# An antibody Fv against a Chlamydiota nucleotidyl transferase domain

The surface covered by this antibody consists of two helical stretches and nearby loops, including the target's N terminus. The target is a polymerase nucleotidyl transferase domain-containing protein from Chlamydiota. All structures and binding effects described here are computed, and none has been measured.

Target sequence: MLLKSASKILKQHKEELAEQGGRSLAIFGSVARNESTSKSDVDILIDFDSKRGVFAFVGLKSYLENLLDCNIDLVTKDALHPALKSKILCEAENVF

Starting Fv: VH: QVQLQQSGAELVKPGASVKISCKASGYSLNRRILNWVKQRPGKGLEWIGQINVVFGRTNYNGKFKGKATLTADKSSSTAYMQFSSLTSEDSAVYFCARYDEDNIGAFAYWGQGTTLTVSS VL: DIQMTQTTSSLSASLGDRVSISCRASQDIDDDLNWYQQKPDGTVKLLIHYTTNLASGVPSRFSGSGFGTDYSLTITNLEQEDIATYFCQQYYLIRYTFGAGTKLEIK

A model of the two together, with the target as the first chain:
């Protein structure tokens, strides 16, 4: 999936994503580097309202997988490996 | 090469039910969503809805909600569309279609179409 | 729902001609527009996605343009195999409506 395509769809669904606890989103990884294939996961860095709990997070991941019709690697800043955090935050393309 | 093979033509009476199928096959089956499209002469093409064939999640065009029911069998990579209470307005060619591998919203793969005739 | 209007239902042209097929949306669709070709045998093929991008294997004599509500498909150097019906399709917000189609005939 191309970065431009994924970003556009996610921006268009900002209100629905916010209703599910997604306060902001960025794309990182191979899609953000324009190195993705048709089999690549889409890596999403999310600011998620943690008060909604783990079931809501899994539900949001499922929603994104259906919306983008691919596997989603959905992560929060706190879940980033410390050794990779700076690189991921630098390469991330903000969506909203 | 991705192929979508649909079930054969159907001739049915008003008020009946019918179930048509769309089987996906091919070298690379990365997409999970299958779309259904209706074509009547002079009415163009109408999107009916979509189903995720792995998880069963559906989205319908409001005009077809209650008319068509989308289901899927994950093990056979087959999607189904069932109509209830058929009328002459349901006579059409029905296509299944899948997204382009890189572009959501672009229907790059189409089935051959299934002709449904509702006749008294 | 977003209505897609193709005001020309049929178009007749000669081999080698340049033709344009118009498509108008009832609201701004942010370039979320595709074009399809349906051959007389019923076979449907994606020609153009996102207003201007040629689908794989589509000849460069096909091109798309437009923005906002007004879009067009242009075919140059018409060939016999271009006899078909051409549909525009919007996909704004992953919701789909199609134009009624424009039938192209070669005289």
């Amino acid at each position: 999936m191309l970065l431009k395509s994924a970003s556009k769809i996610l921006k268009q669904h900002k209100e629905e994503l916010a209703e599910q606890g997604g306060r902001s989103l960025a794309i990182f990884g191979s899609v953000a580097r324009n190195e993705s294939t048709s089999k690549s996961d889409v890596d999403i860095l999310i600011d998620f309202d943690s008060k909604r709990g783990v079931f809501a997070f899994v539900g949001l991941k499922s929603y994104l997988e259906n919306l983008l019709d691919c596997n989603i690697d959905l992560v929060t800043k706190d879940a980033l490996h410390p050794a990779l955090k700076s690189k991921i935050l630098c390469e991330a393309e903000n969506v909203f | 090469q991705v192929q979508l093979q649909q079930s054969g033509a159907e001739l049915v009476k008003p008020g009946a039910s019918v179930k048509i199928s769309c089987k996906a096959s091919g070298y690379s089956l990365n997409r999970r969503i299958l779309n259904w499209v209706k074509q009547r002469p002079g009415k163009g093409l109408e999107w009916i809805g979509q189903i995720n064939v792995v998880f069963g999640r559906t989205n319908y065009n409001g005009k077809f909600k209650g008319k068509a029911t989308l289901t899927a069998d994950k093990s056979s990579s087959t999607a189904y569309m069932q109509f209830s209470s058929l009328t002459s307005e349901d006579s059409a060619v029905y296509f299944c279609a899948r997204y382009d591998e890189d572009n959501i919203g672009a229907f790059a793969y189409w089935g051959q179409g299934t002709t449904l005739t509702v006749s008294s | 729902d977003i209505q897609m209007t193709q005001t020309t239902s049929s178009l007749s042209a000669s081999l080698g001609d340049r033709v344009s097929i118009s498509c108008r949306a009832s609201q701004d669709i942010d370039d979320d527009l595709n074009w399809y070709q349906q051959k007389p045998d019923g076979t449907v093929k994606l020609l153009i996605h996102y207003t201007t991008n040629l689908a794989s294997g589509v000849p460069s004599r096909f091109s798309g343009s437009g923005f906002g509500t007004d879009y067009s498909l242009t075919i140059t150097n018409l060939e016999q195999e271009d006899i078909a019906t051409y549909f525009c399709q919007q996909y704004y917000l992953i919701r789909y409506t199609f134009g009624a189609g424009t039938k192209l005939e070669i005289k």

Numbering is sequential along each chain and follows no antibody scheme. Each candidate is made from, and compared with, the best design so far.

## 1. Heavy-chain Y99->P and I104->V

Together, heavy-chain Y99->P and I104->V give a large predicted loss. In the starting design, Y99 rests against target D69, and I104 against target M1, I9 and L68. The candidate cannot be placed reliably. Proline removes an aromatic ring and constrains the backbone, while valine shortens a hydrophobic side chain, so either could be responsible.

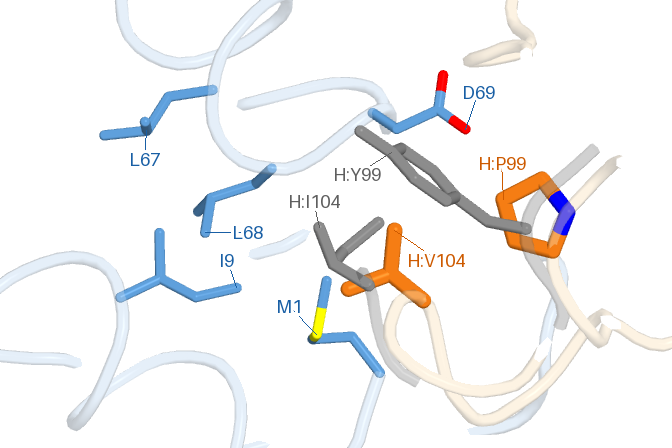
Heavy-chain Y99->P and I104->V, with old side chains gray, new ones orange, and target M1, I9, L67, L68 and D69 blue. Each close-up shows one of several predicted models, with close polar atoms joined by dashes; only those that persist from model to model count as bonds in the text.

## 2. Heavy-chain I104->Q, light-chain L93->Y

With heavy-chain I104->Q and light-chain L93->Y, the candidate ranks far lower. Its binding geometry is uncertain. Glutamine would bring a polar amide among the nonpolar target residues M1, I9 and L68, and tyrosine may be too bulky where leucine meets target Q12.

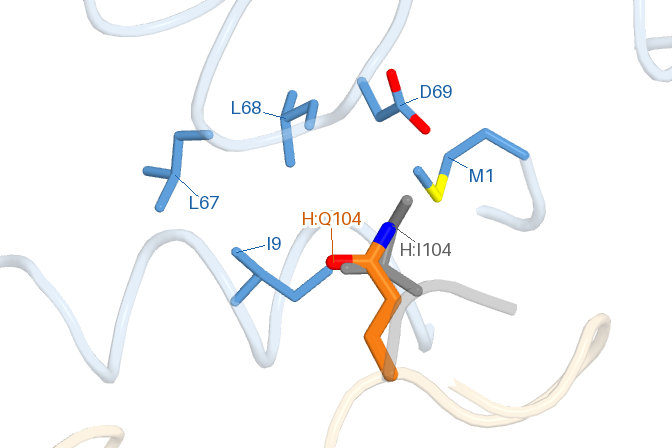
Heavy-chain I104->Q near target M1, I9 and L68.

## 3. Heavy-chain I33->L, light-chain Y50->R

Heavy-chain I33->L and light-chain Y50->R are predicted to destabilize the complex greatly. Beforehand, I33 lies against target N66 and D69, and Y50 against target K4 and K8. Afterward, no dependable arrangement emerges. Leucine's different branching may fit poorly, or the lysines may repel arginine.

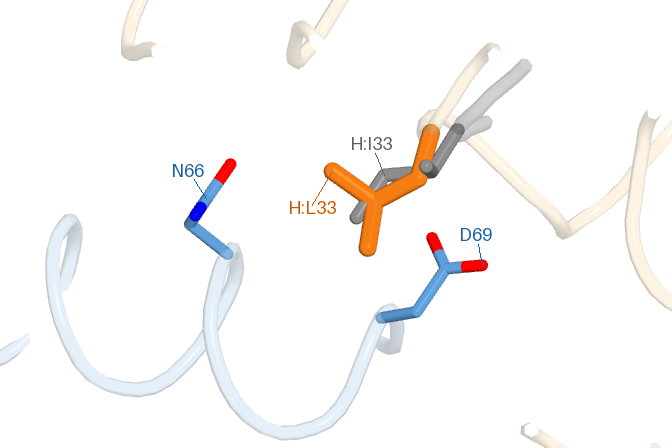
Heavy-chain I33->L beside target N66 and D69.

## 4. Heavy-chain R32->K, light-chain I29->D and Y50->S

Combining heavy-chain R32->K with light-chain I29->D and Y50->S yields a predicted gain. Light-chain I29 has no lasting target contact, whereas aspartate forms a salt bridge with target K8 and a hydrogen bond to target Q12, bonds that light-chain D30 and D32 respectively give up. Serine drops the tyrosine's packing, and light-chain L93 and I94 now reach target H13. Heavy-chain K32 keeps the backbone bond to target D69 but loses the bond to target N71.

A better-placed carboxylate may explain the gain, though no mutation is isolated. All three are carried forward.

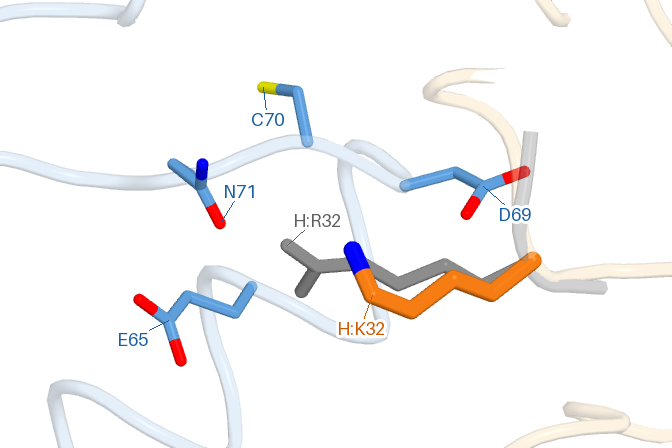
Heavy-chain R32->K with target E65, D69, C70 and N71.

## 5. Heavy-chain I33->K, light-chain Y92->S

Predicted affinity is far lower after heavy-chain I33->K and light-chain Y92->S. The new contacts cannot be assigned with confidence. Lysine might seem to suit target D69, but it probably cannot reproduce isoleucine's compact packing there. Serine also removes the ring that lies against target Q12.

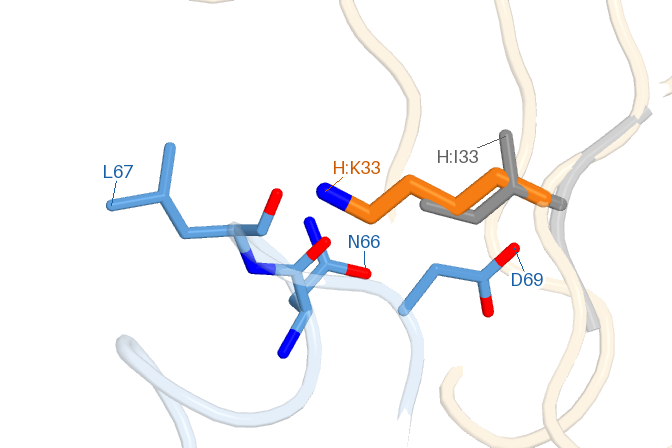
Heavy-chain I33->K, overlaid on the earlier pose, with target N66, L67 and D69.

## 6. Heavy-chain R57->T, light-chain D29->N

Heavy-chain R57->T with light-chain D29->N makes a much poorer predicted binder. Its placement is unresolved. Threonine may fall short of target N66, which arginine touches, and neutral asparagine cannot keep aspartate's salt bridge to target K8.

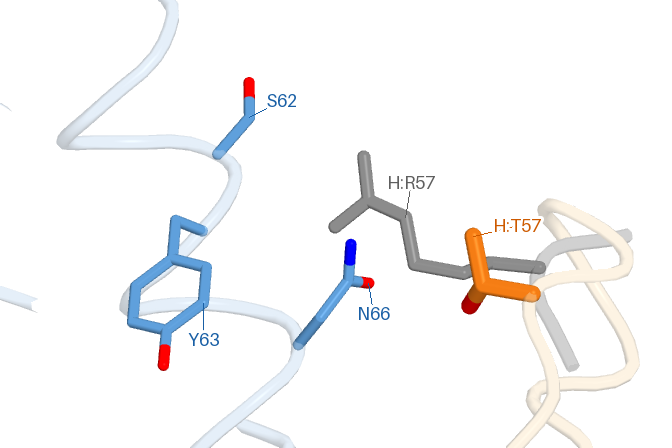
Heavy-chain R57->T near target S62, Y63 and N66.

## 7. Heavy-chain N103->A, light-chain Y96->F

The candidate carrying heavy-chain N103->A and light-chain Y96->F ranks higher. Alanine, like asparagine, only grazes target S5, and neither aromatic residue holds a steady target contact. The effect therefore seems indirect: heavy-chain K32 gains a hydrogen bond to target N71, and heavy-chain I104 a backbone bond to target S5, although light-chain D29 packs less against target K8. Both mutations are carried forward.

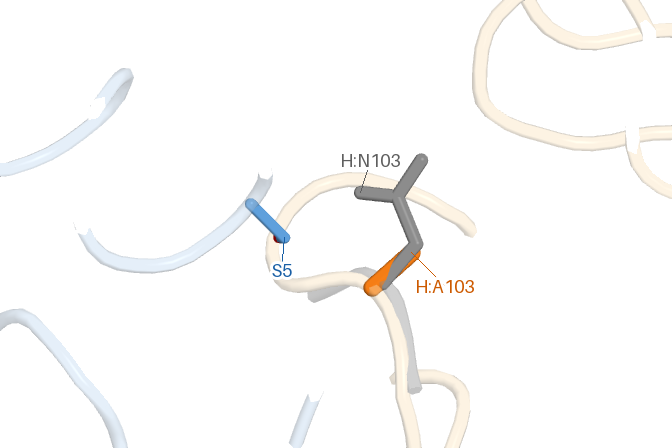
Heavy-chain N103->A beside target S5.

## 8. Heavy-chain R31->A and I104->T

A large predicted loss follows heavy-chain R31->A and I104->T. The modelled complex is unreliable, but the old contacts suggest two causes. Alanine cannot replace arginine's hydrogen bonds to the backbone of target L68 and D69, and threonine brings a hydroxyl to the target's hydrophobic patch.

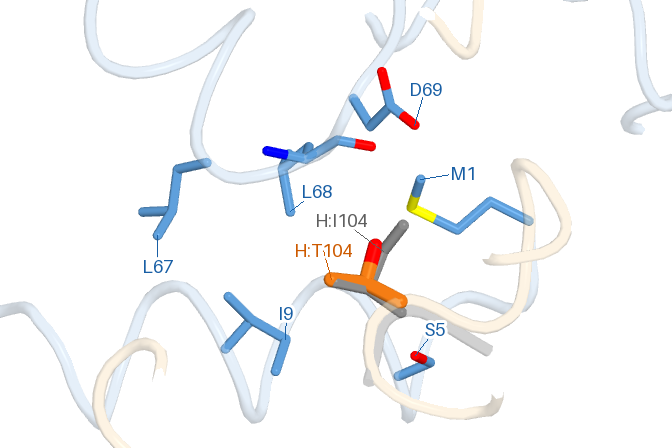
Heavy-chain I104->T, overlaid on the earlier pose, with target M1, S5, I9 and L68.

## 9. Heavy-chain R57->N and D102->E, light-chain I94->V

Heavy-chain R57->N and D102->E, together with light-chain I94->V, rank far lower. The Fv adopts a different pose. Heavy-chain residue 57 leaves target Y63 and N66 for target L89, A92 and N94, and residue 102 loses its backbone pairing with target L2. The valine abandons target H13 and L67. The new contacts apparently do not compensate for those lost.

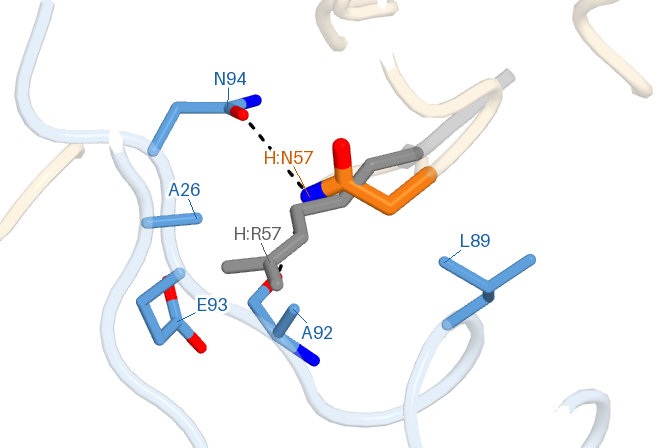
Heavy-chain R57->N, with the old binder overlaid on the new pose, near target L89, A92 and N94.

## 10. Heavy-chain N30->T and E101->Y, light-chain L93->K

Predicted affinity is essentially unchanged by heavy-chain N30->T and E101->Y plus light-chain L93->K. Threonine bonds to the target backbone at S38 instead of K39. Tyrosine preserves glutamate's backbone pairing with target M1 and its packing against target S38. Lysine keeps target Q12 but loses H13, while light-chain D31 gains a salt bridge to target K4. These exchanges may cancel, and none of the mutations is kept.

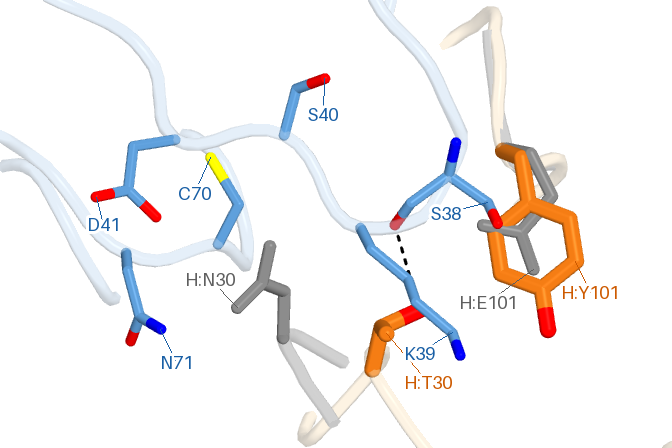
Heavy-chain N30->T and E101->Y near target S38, K39 and N71.

## 11. Heavy-chain R31->I

On its own, heavy-chain R31->I is predicted to destabilize the complex severely. No trustworthy pose remains. Arginine can donate hydrogen bonds to the backbone carbonyls of target L68 and D69, and its charge suits the acidic D69. Isoleucine offers neither feature, which probably explains the loss.

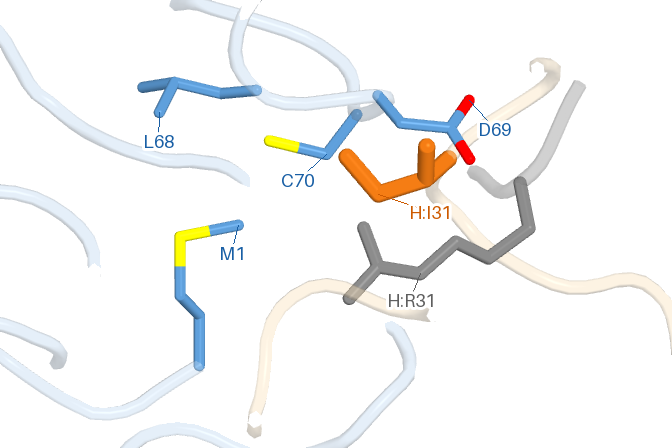
Heavy-chain R31->I, overlaid on the earlier pose, with target M1, L68, D69 and C70.

## 12. Heavy-chain N52->R and D102->L

Introducing heavy-chain N52->R and D102->L produces a far poorer predicted binder. How it would sit is unclear. Arginine may crowd the site where asparagine hydrogen-bonds to target N66, and leucine may disturb the loop whose backbone pairs with target L2.

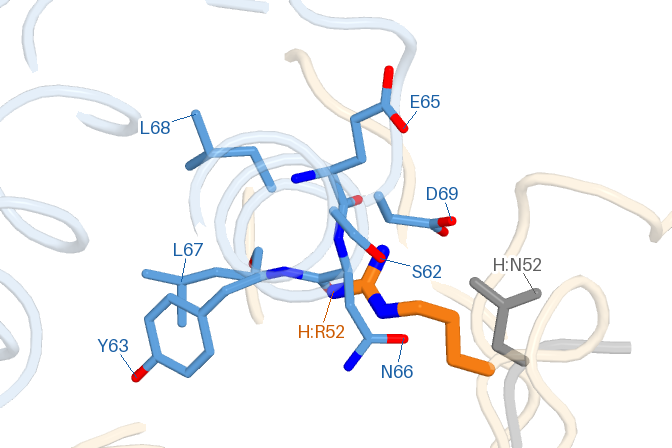
Heavy-chain N52->R, overlaid on the earlier pose, with target Y63, E65, N66 and D69.

## 13. Heavy-chain S28->Y and R57->D

With heavy-chain S28->Y and R57->D, the candidate ranks about the same. Tyrosine leans on target K39, which serine only brushes. Aspartate loses arginine's contact with target Y63 but hydrogen-bonds to target N66. Positive charge thus seems dispensable at position 57, at least in this pairing. The best design so far is retained.

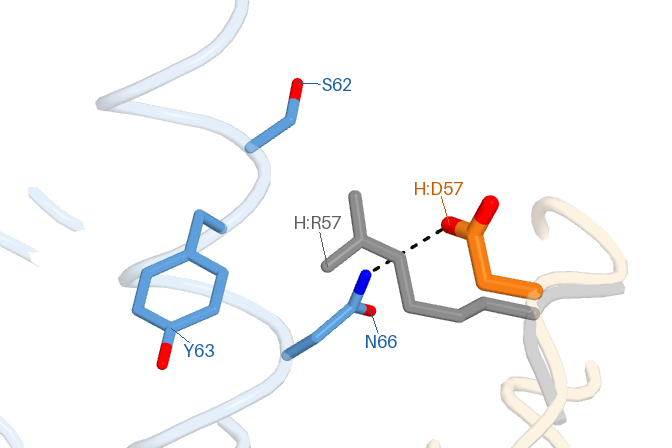
Heavy-chain R57->D beside target S62, Y63 and N66.

## 14. Heavy-chain N30->I and R31->W

Heavy-chain N30->I and R31->W bring a large predicted loss. The candidate finds no convincing placement. The original side chains bond to the target backbone, asparagine at K39 and arginine at L68 and D69. Given candidate 11, losing the arginine may be explanation enough.

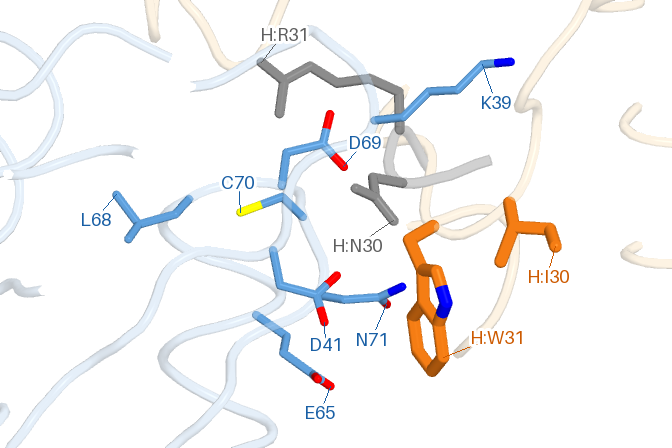
Heavy-chain N30->I and R31->W, overlaid on the earlier pose, with target K39, L68 and D69.

## 15. Heavy-chain A103->N

Predicted affinity is higher with heavy-chain A103->N, which restores the starting residue. Either side chain scarcely reaches target S5. Elsewhere, light-chain D30 gains a backbone bond to target K4, and heavy-chain K32 loses its bond to target N71, so the contacts do not clearly explain the result.

The mutation is carried forward. This design differs from candidate 4 only by light-chain Y96->F, which points to that mutation as the source of candidate 7's gain.

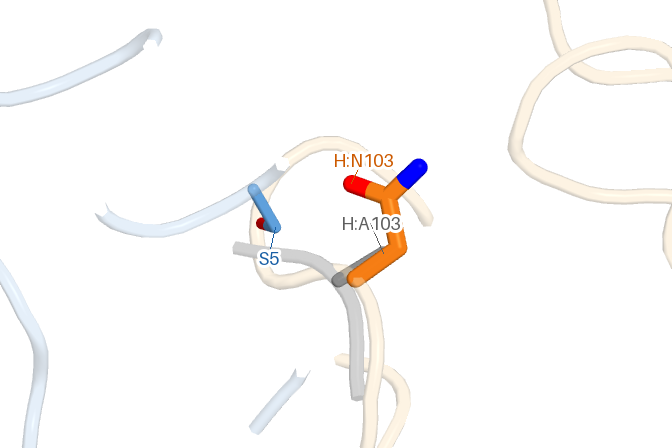
Heavy-chain A103->N next to target S5.

## 16. Heavy-chain I33->F

Heavy-chain I33->F ranks far lower. Phenylalanine keeps the packing against target N66 and D69 and the backbone bond to D69. However, heavy-chain R31 loses its bond to target L68, and light-chain I94 its contact with target L67. The larger ring plausibly pushes neighboring parts of the interface apart.

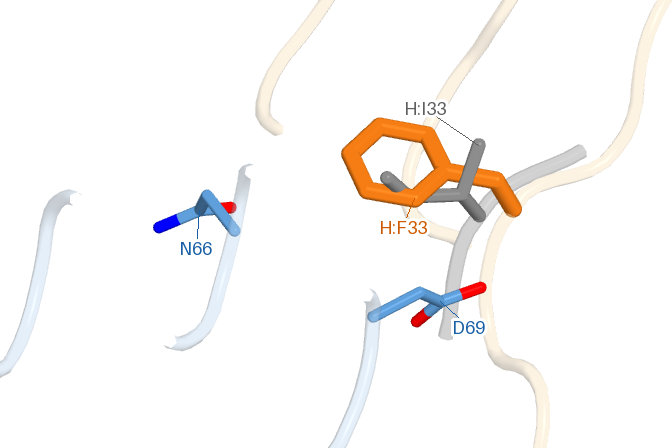
Heavy-chain I33->F with target N66 and D69.

## What the target wants from a binder

Candidate 15 is the best overall and a far better predicted binder than the start. It carries heavy-chain R32->K and light-chain I29->D, Y50->S and Y96->F, and its interface is modelled with confidence.

Final Fv: VH: QVQLQQSGAELVKPGASVKISCKASGYSLNRKILNWVKQRPGKGLEWIGQINVVFGRTNYNGKFKGKATLTADKSSSTAYMQFSSLTSEDSAVYFCARYDEDNIGAFAYWGQGTTLTVSS VL: DIQMTQTTSSLSASLGDRVSISCRASQDDDDDLNWYQQKPDGTVKLLIHSTTNLASGVPSRFSGSGFGTDYSLTITNLEQEDIATYFCQQYYLIRFTFGAGTKLEIK

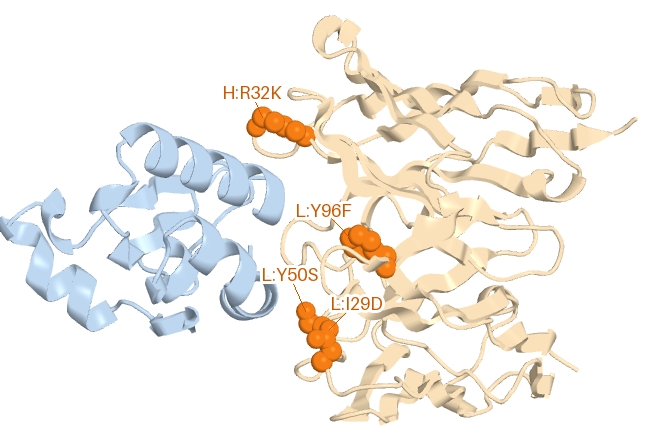
The final complex, with the target pale blue, the binder pale orange, and side chains that differ from the start as orange spheres.

Around target N66, L68 and D69, the predictions favor arginine at heavy-chain 31 for backbone hydrogen bonding and isoleucine at heavy-chain 33 for compact packing. Single mutations support both. They also favor phenylalanine over tyrosine at light-chain 96, apparently through an indirect effect.

Combined mutations suggest, less firmly, isoleucine at heavy-chain 104 against target M1, I9 and L68, and a carboxylate at light-chain 29 facing target K8 and Q12. Heavy-chain 101 and 102 pair with the target's N terminus through their backbones, so loop shape probably matters there. Heavy-chain 28, 30, 57 and 101 and light-chain 93 accept some changes in the combinations tried.

The predictions disfavor hydrophobic replacements for heavy-chain R31, extra bulk at heavy-chain 33 and, more tentatively, smaller or polar side chains at heavy-chain 104.